# A nanobody interface on a YecR family lipoprotein

The target is a YecR family lipoprotein from Pasteurellaceae, and the sequence shown may be one domain of it. The site centers on an exposed loop, flanked by strands and a short helical stretch. Every complex described here is a model, and every binding outcome is computed rather than measured.

Target sequence: MKKLLMAACIVGLLTACASEQKRYVATGGSKADGVINLSYEQRYYERSSPNPNQGLRLAQKRCRQWGYQNAERFSGHTSKCNQVRGHKCLSYLITVQYQCF

Starting nanobody: QVQLQESGGGLVQPGGSLRLSCAASGSISRIDAMGWYRQAPGKQREPVAISFSGGRTKYAEPVKGRFTISRDNAQNKVYLQMNSLKPEDTAVYYCWLLPYGGTTASWGQGTQVTVSS

Predicted complex (target, then binder):
Amino acid sequence: MKKLLMAACIVGLLTACASEQKRYVATGGSKADGVINLSYEQRYYERSSPNPNQGLRLAQKRCRQWGYQNAERFSGHTSKCNQVRGHKCLSYLITVQYQCF
Amino acid sequence: QVQLQESGGGLVQPGGSLRLSCAASGSISRIDAMGWYRQAPGKQREPVAISFSGGRTKYAEPVKGRFTISRDNAQNKVYLQMNSLKPEDTAVYYCWLLPYGGTTASWGQGTQVTVSS
């Protein structure tokens, strides 16, 4: 029974890894300007992006901790190479920004 | 390398109106947002009104219903119509601009708005 359960978990983990949703994490901001930075890492071969609602809820929480009421996302993003091999970027740190109100 | 120039500030009586204008010039990439902050003496700078790409607008609670932001994307200008002005609105008003794909806003020099009886 333990060996079968471990094998089922390994298969489940491989399936979960193939479909795992990326998540935003708070990486900075400015309390004075009421701005929250959220980021995630994306490898060059990946096309997934985090759930926008997860990002919004995280930004709202951070804004409320500072005494603001809500958050609104800016449309753009920045992309910074996170891992380099030769002249090729292997992964990017993608950052979006929210305005607290 | 973006330069912002505010205009339209001045002295006005309570209940009066002013219209602020801000023009962006220089090396302007695509604009994500433009808006207004203000700073009163001895207070922290605060957001007033922001016009986001796609036409969405957000206002600070003290100014809702009294202030209206508008934006001319073709001329890279933003306006703030300020009605029913109160002494509490006395501050230096700063224009600001966030470029698309950036996280660092450009700021204007500020224009003084004084509301006094």

Residues are numbered sequentially along each chain, not by an antibody scheme. Initially, the binder's CDR1 and CDR3 surround target F74, S75 and G76, CDR2 faces target E72 and F101, and the framework meets target D33. Each step changes the baseline, the best design up to that point.

## The CDR3 tip and the CDR2 face

Step 1. G to D at position 102 is predicted to be unfavorable for binding. This CDR3 glycine only grazes target H77, T78 and Q97, and the variant has no reliable pose. The loop may need glycine's flexibility or small size here.

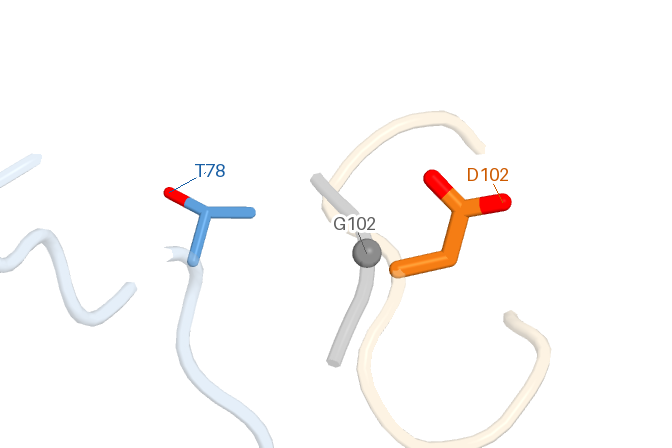
G to D at position 102 near target T78, with the old side chain gray, the new one orange and target residues blue. Here and below, any dashes link polar atoms that lie close in one sampled model; the discussion ignores those that don't recur across predictions.

Step 2. With Y to L at position 59, the binder likely ranks alongside the baseline. Either side chain at this CDR2 position merely brushes target F101, so little seems to depend on the ring. The change is not kept.

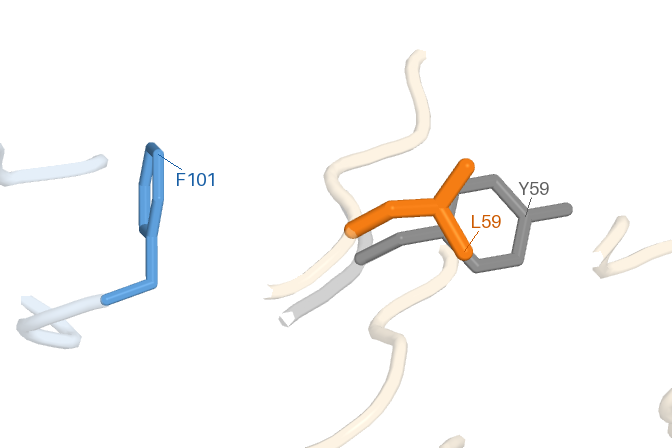
Y to L at position 59, with target F101.

Step 3. As a result of D to S at position 32 and F to G at position 52, predicted affinity falls sharply. In the baseline, binder D32 packs against target F74 and S75 and hydrogen bonds to the backbone of S75 and G76, while binder F52 lies against target E72, F74 and F101. The variant cannot be placed with confidence. Losing the carboxylate, the ring or both could be responsible.

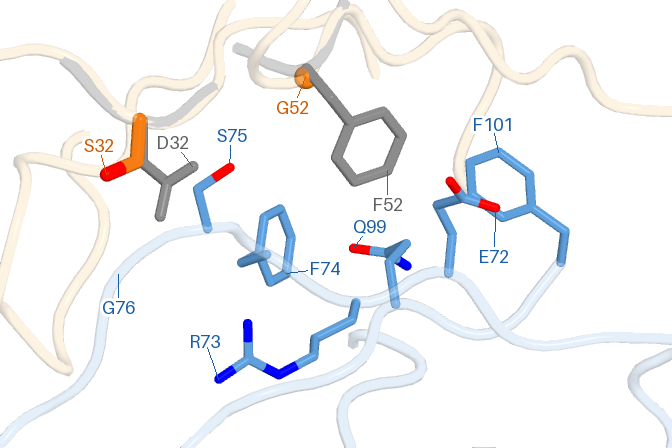
D to S at position 32 and F to G at position 52, laid onto the earlier pose, with target E72 to G76, Q99 and F101.

Step 4. Here R to E at position 56, Y to K at position 100 and T to N at position 103 are examined. Predicted binding is diminished, and no dependable pose emerges. Binder R56 forms a salt bridge with target E72, which glutamate would be expected to repel. However, the packing of binder Y100 on target S75 and G76, and of binder T103 on target T78 and Q97, is also at stake, so the cause is not isolated.

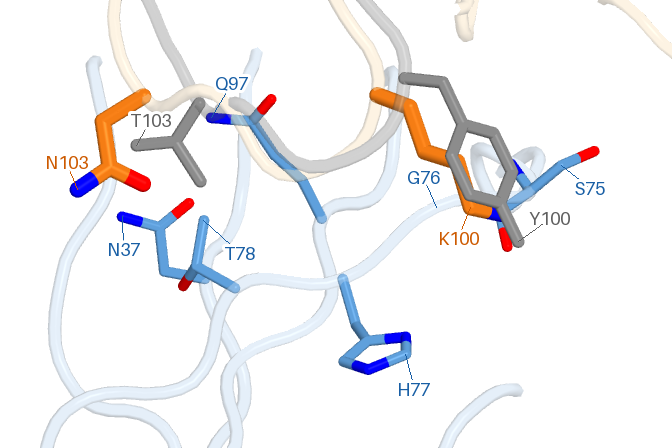
T to N at position 103 and Y to K at position 100, laid onto the earlier pose, with target N37, S75 to T78 and Q97.

Step 5. The predicted verdict on I to Y at position 50 is much worse binding. The CDR2 isoleucine rests against target Q99 and F101, whereas the tyrosine variant has no well-defined pose. The ring is probably too large for this space.

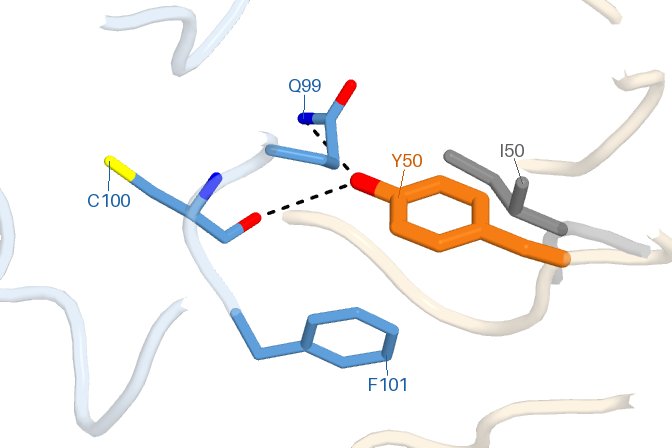
I to Y at position 50, with target Q99, C100 and F101.

Step 6. Combining I to N at position 50, S to G at position 53 and R to H at position 56 is predicted to be unfavorable, and leaves the pose uncertain. The changes put a polar group where isoleucine meets target F101, remove the hydroxyl that bonds to target S75, and replace the arginine paired with target E72 by a shorter, mostly neutral residue. Any of these could contribute. The starting design remains the baseline.

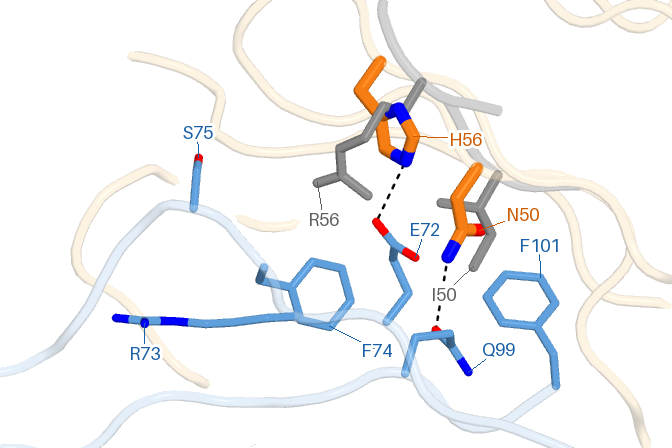
I to N at position 50 and R to H at position 56, with target E72 to S75, Q99 and F101.

## CDR3 and CDR1 along the target loop

Step 7. With L to K at position 98, T to S at position 103 and T to R at position 104, the binder likely ranks above the baseline. Binder K98 preserves leucine's packing on target F74 and adds a hydrogen bond to target Q97, as suits a hydrocarbon stem with a polar tip. Position 104, previously without steady contact, gains a salt bridge to target D33. Meanwhile, binder S103 gives up threonine's contacts, and binder Y37 stops packing on target D33. The new polar interactions plausibly outweigh these losses, though no single change can be credited. All three are carried forward.

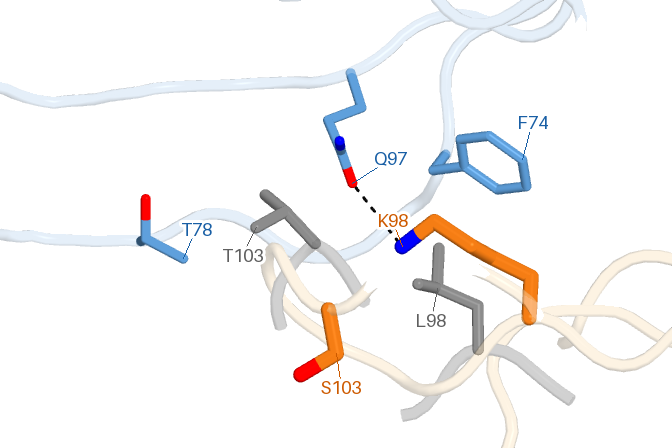
L to K at position 98 and T to S at position 103, with target F74, T78 and Q97.

Step 8. As a result of G to L at position 101, predicted affinity decreases. Leucine packs on target H77, T78, V96 and Q97, a surface that glycine scarcely reaches. Yet binder D32 loses its packing on target S75 and its hydrogen bonds to the S75 and G76 backbone. This particular side chain appears to cost more in CDR1 than it gains locally.

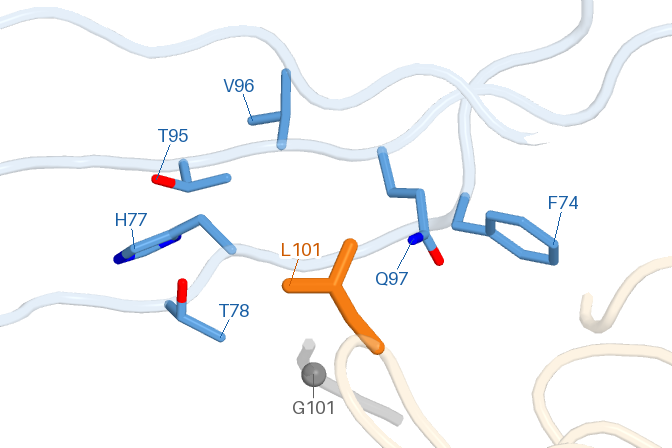
G to L at position 101, with target F74, H77, T78 and T95 to Q97.

Step 9. Here D to T at position 32, Y to H at position 100 and G to I at position 101 are examined. Predicted binding is essentially unaffected. Binder T32 retains only the packing on target F74, H100 has no lasting contact, and binder I50 and F52 slip off target F101. Binder I101, however, packs on target F74, H77, T78 and Q97, which may offset the losses. The baseline stays.

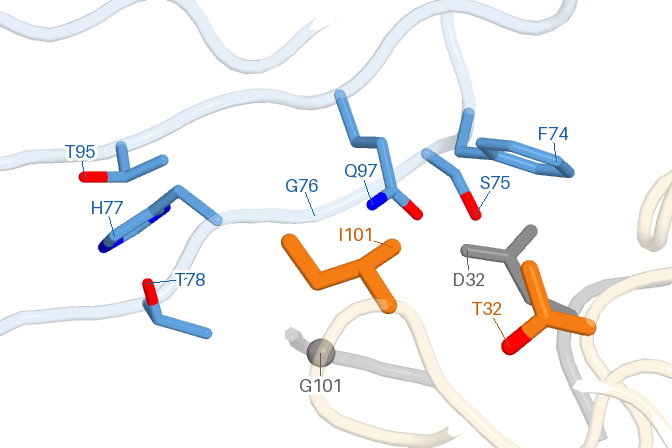
G to I at position 101 and D to T at position 32, with target F74 to T78, T95 and Q97.

Step 10. The predicted verdict on Y to P at position 100, G to Q at position 102 and R to T at position 104 is worse binding. Binder Q102 gains a hydrogen bond to target T78, but P100 abandons tyrosine's packing on target S75 and G76, and T104 cannot form the salt bridge to target D33. Binder D32 also releases target S75 and G76. The losses seem to dominate, although their shares are unknown.

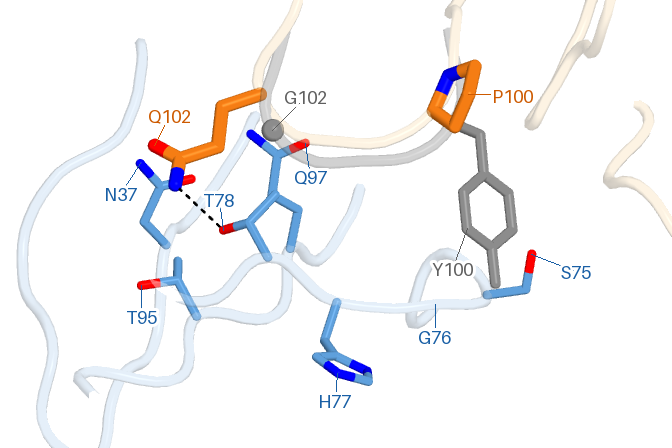
G to Q at position 102 and Y to P at position 100, with target N37, S75 to T78, T95 and Q97.

Step 11. Pairing D to L at position 32 with G to D at position 101 is predicted to be strongly unfavorable, and gives no trustworthy pose. Leucine cannot reproduce aspartate's hydrogen bonds to the target loop, and a charge replaces the glycine lying close to target G76 to T78. Either could unsettle the complex.

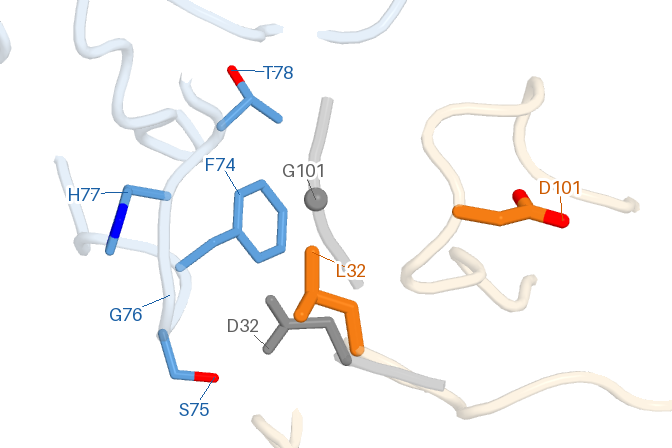
D to L at position 32 and G to D at position 101, with target F74 to T78.

## Around target F74 and F101

Step 12. With F to W at position 52 and K to H at position 98, the binder likely ranks far below the baseline. Binder H98 preserves lysine's contacts with target F74 and Q97. Binder W52 still touches target E72 but loses phenylalanine's packing on F74, Q99 and F101. Binder D32 also loses target F74 and G76, and binder S53 its bond to target S75. This suggests that the larger ring fits poorly, though it is not tested alone.

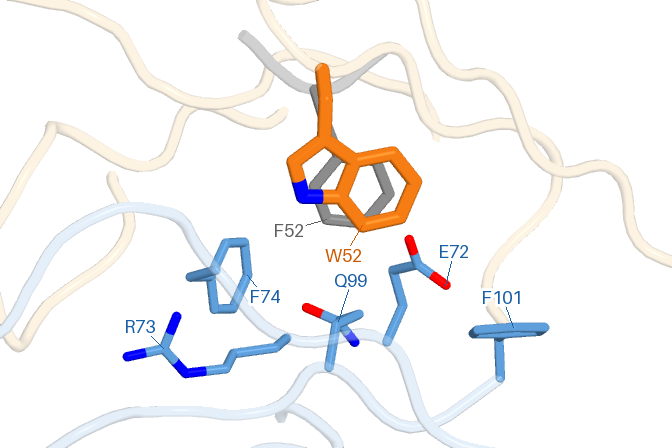
F to W at position 52, with target E72 to F74, Q99 and F101.

Step 13. As a result of I to V at position 50 and Y to L at position 59, predicted affinity increases. Binder V50 keeps its contact with target F101 but no longer reaches Q99, and position 59 has no steady contact before or after. Binder F52 stops packing on target F101, and binder R56 on target E72. These contacts do not explain the gain. The neutral result of step 2 points tentatively to valine, although the baseline was different then. Both changes are carried forward.

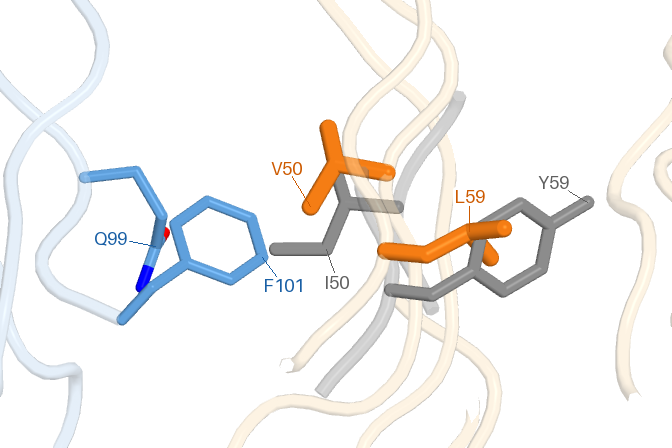
I to V at position 50 and Y to L at position 59, with target Q99 and F101.

Step 14. Here D to W at position 32 is examined. Predicted binding is greatly diminished, and the variant has no convincing pose. Aspartate fits against target F74 and S75 while bonding to the loop backbone. Since threonine is tolerated in the combination of step 9, tryptophan's bulk probably matters beyond the loss of those bonds.

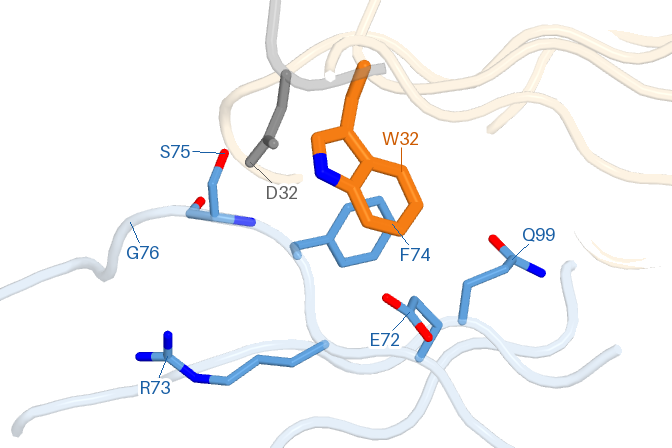
D to W at position 32, with target E72 to G76 and Q99.

## Around target D33 and E72

Step 15. The predicted verdict on A to K at position 105 is improved binding. The CDR3 alanine hardly meets target D33. Lysine packs against it, forms hydrogen bonds with it involving both backbones, and also bonds to target Q99. Nearby, binder Y37 trades its bond to the target D33 backbone for one to target Y68, binder K98 gains packing on target Q97, and binder R104 on target S30. A slender, flexible donor appears to suit this polar patch, and the change joins the baseline.

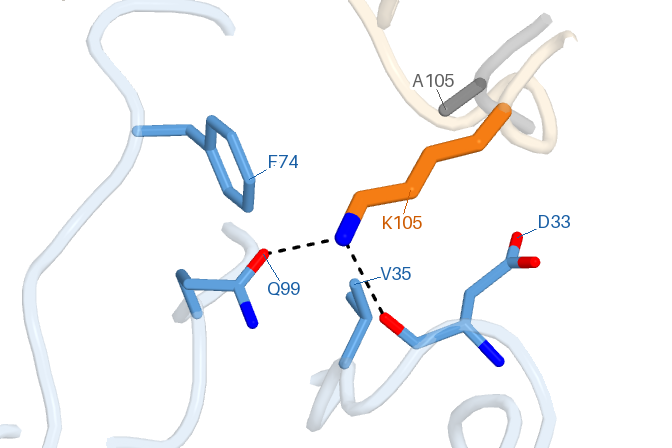
A to K at position 105, with target D33, V35, F74 and Q99.

Step 16. K to R at position 105 is predicted to be unfavorable. Arginine keeps the bond to target Q99 but none of lysine's contacts with target D33, which binder Y37 and R45 engage instead. Hydrogen bonds from binder Y37, S53 and K98 to target Y68, S75 and Q97, respectively, disappear. Positive charge alone seems insufficient, perhaps because the broader guanidinium group fits differently.

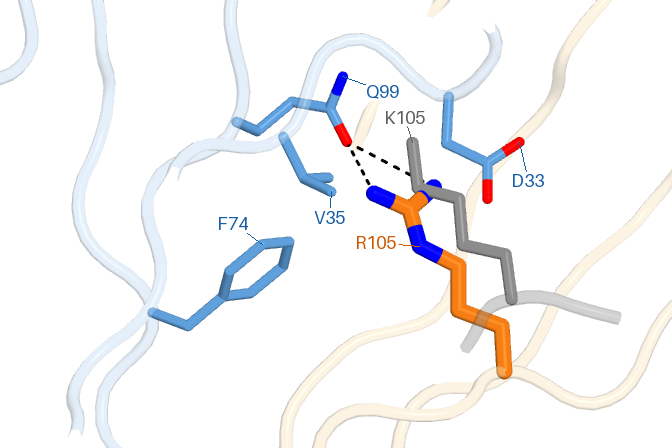
K to R at position 105, with target D33, V35, F74 and Q99.

Step 17. With K to Y at position 58, the binder likely ranks level with the baseline. Tyrosine preserves this CDR2 position's packing on target E72 and F101, and exchanges the E72 salt bridge for a hydrogen bond to target N70. Binder Y37 regains its bond to the target D33 backbone, while binder K98 loses packing on target Q97. The trades appear to balance, and lysine is retained.

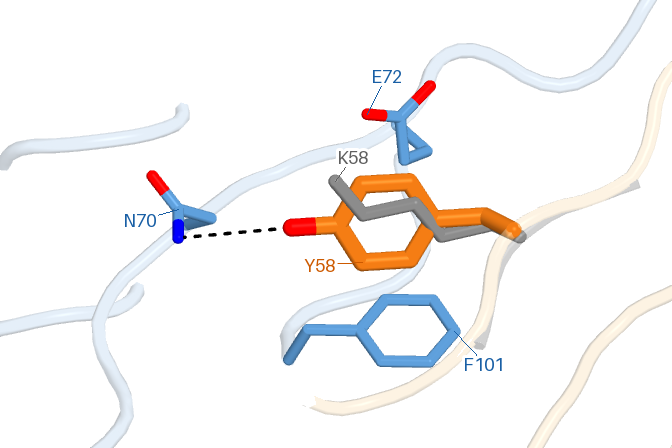
K to Y at position 58, with target N70, E72 and F101.

Step 18. As a result of K to W at position 105, predicted affinity drops steeply. Tryptophan packs on target V35 and F74 and bonds to Q97, but forfeits lysine's contacts with D33 and Q99. Binder Y37, R45 and K98 lose hydrogen bonds to target Y68, A32 and Q97, respectively. New contacts from binder Y37 to target D33 and from binder Y100 to the target H77 backbone apparently cannot compensate for the disrupted polar network.

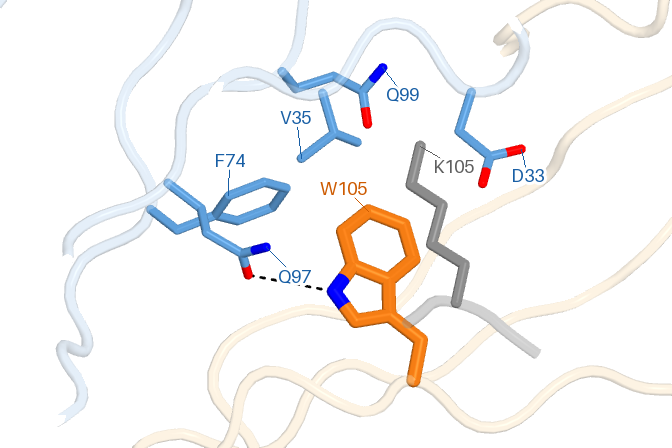
K to W at position 105, with target D33, V35, F74, Q97 and Q99.

## The interface as a whole

The best design is that of step 15, which is predicted to bind far better than the start and has a confidently modeled interface. It carries V50, L59, K98, S103, R104 and K105.

Final nanobody: QVQLQESGGGLVQPGGSLRLSCAASGSISRIDAMGWYRQAPGKQREPVAVSFSGGRTKLAEPVKGRFTISRDNAQNKVYLQMNSLKPEDTAVYYCWLKPYGGSRKSWGQGTQVTVSS

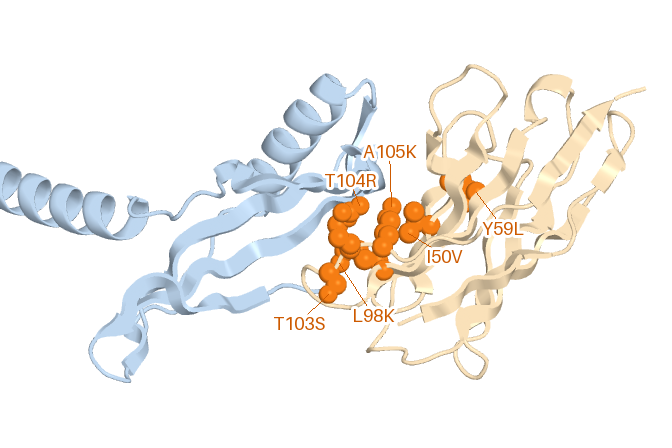
The final complex, with the target pale blue, the binder pale orange and side chains that differ from the start as orange spheres.

The predictions favor a binder that encloses target F74, here with binder D32, A33, F52, W96 and K98. Binder D32 and S53 supply small hydrogen-bonding groups to the adjoining target loop, and binder Y100 covers it. Against target F101, position 50 suits a compact aliphatic residue. Target E72 is paired with binder R56 and with position 58, where lysine and tyrosine serve about equally.

The modeled gains in CDR3 accompany long, basic side chains: binder K98 reaching target Q97, R104 pairing with target D33, and K105 spanning target D33 and Q99. Of these, only K105 is tested alone.

The predictions disfavor tyrosine at binder position 50, tryptophan at 32 or 105, arginine at 105, leucine at 101 and aspartate at 102. Less certainly, they also disfavor replacing binder F52 or R56. Added packing is not expected to help when it displaces the polar contacts around the target loop and target D33.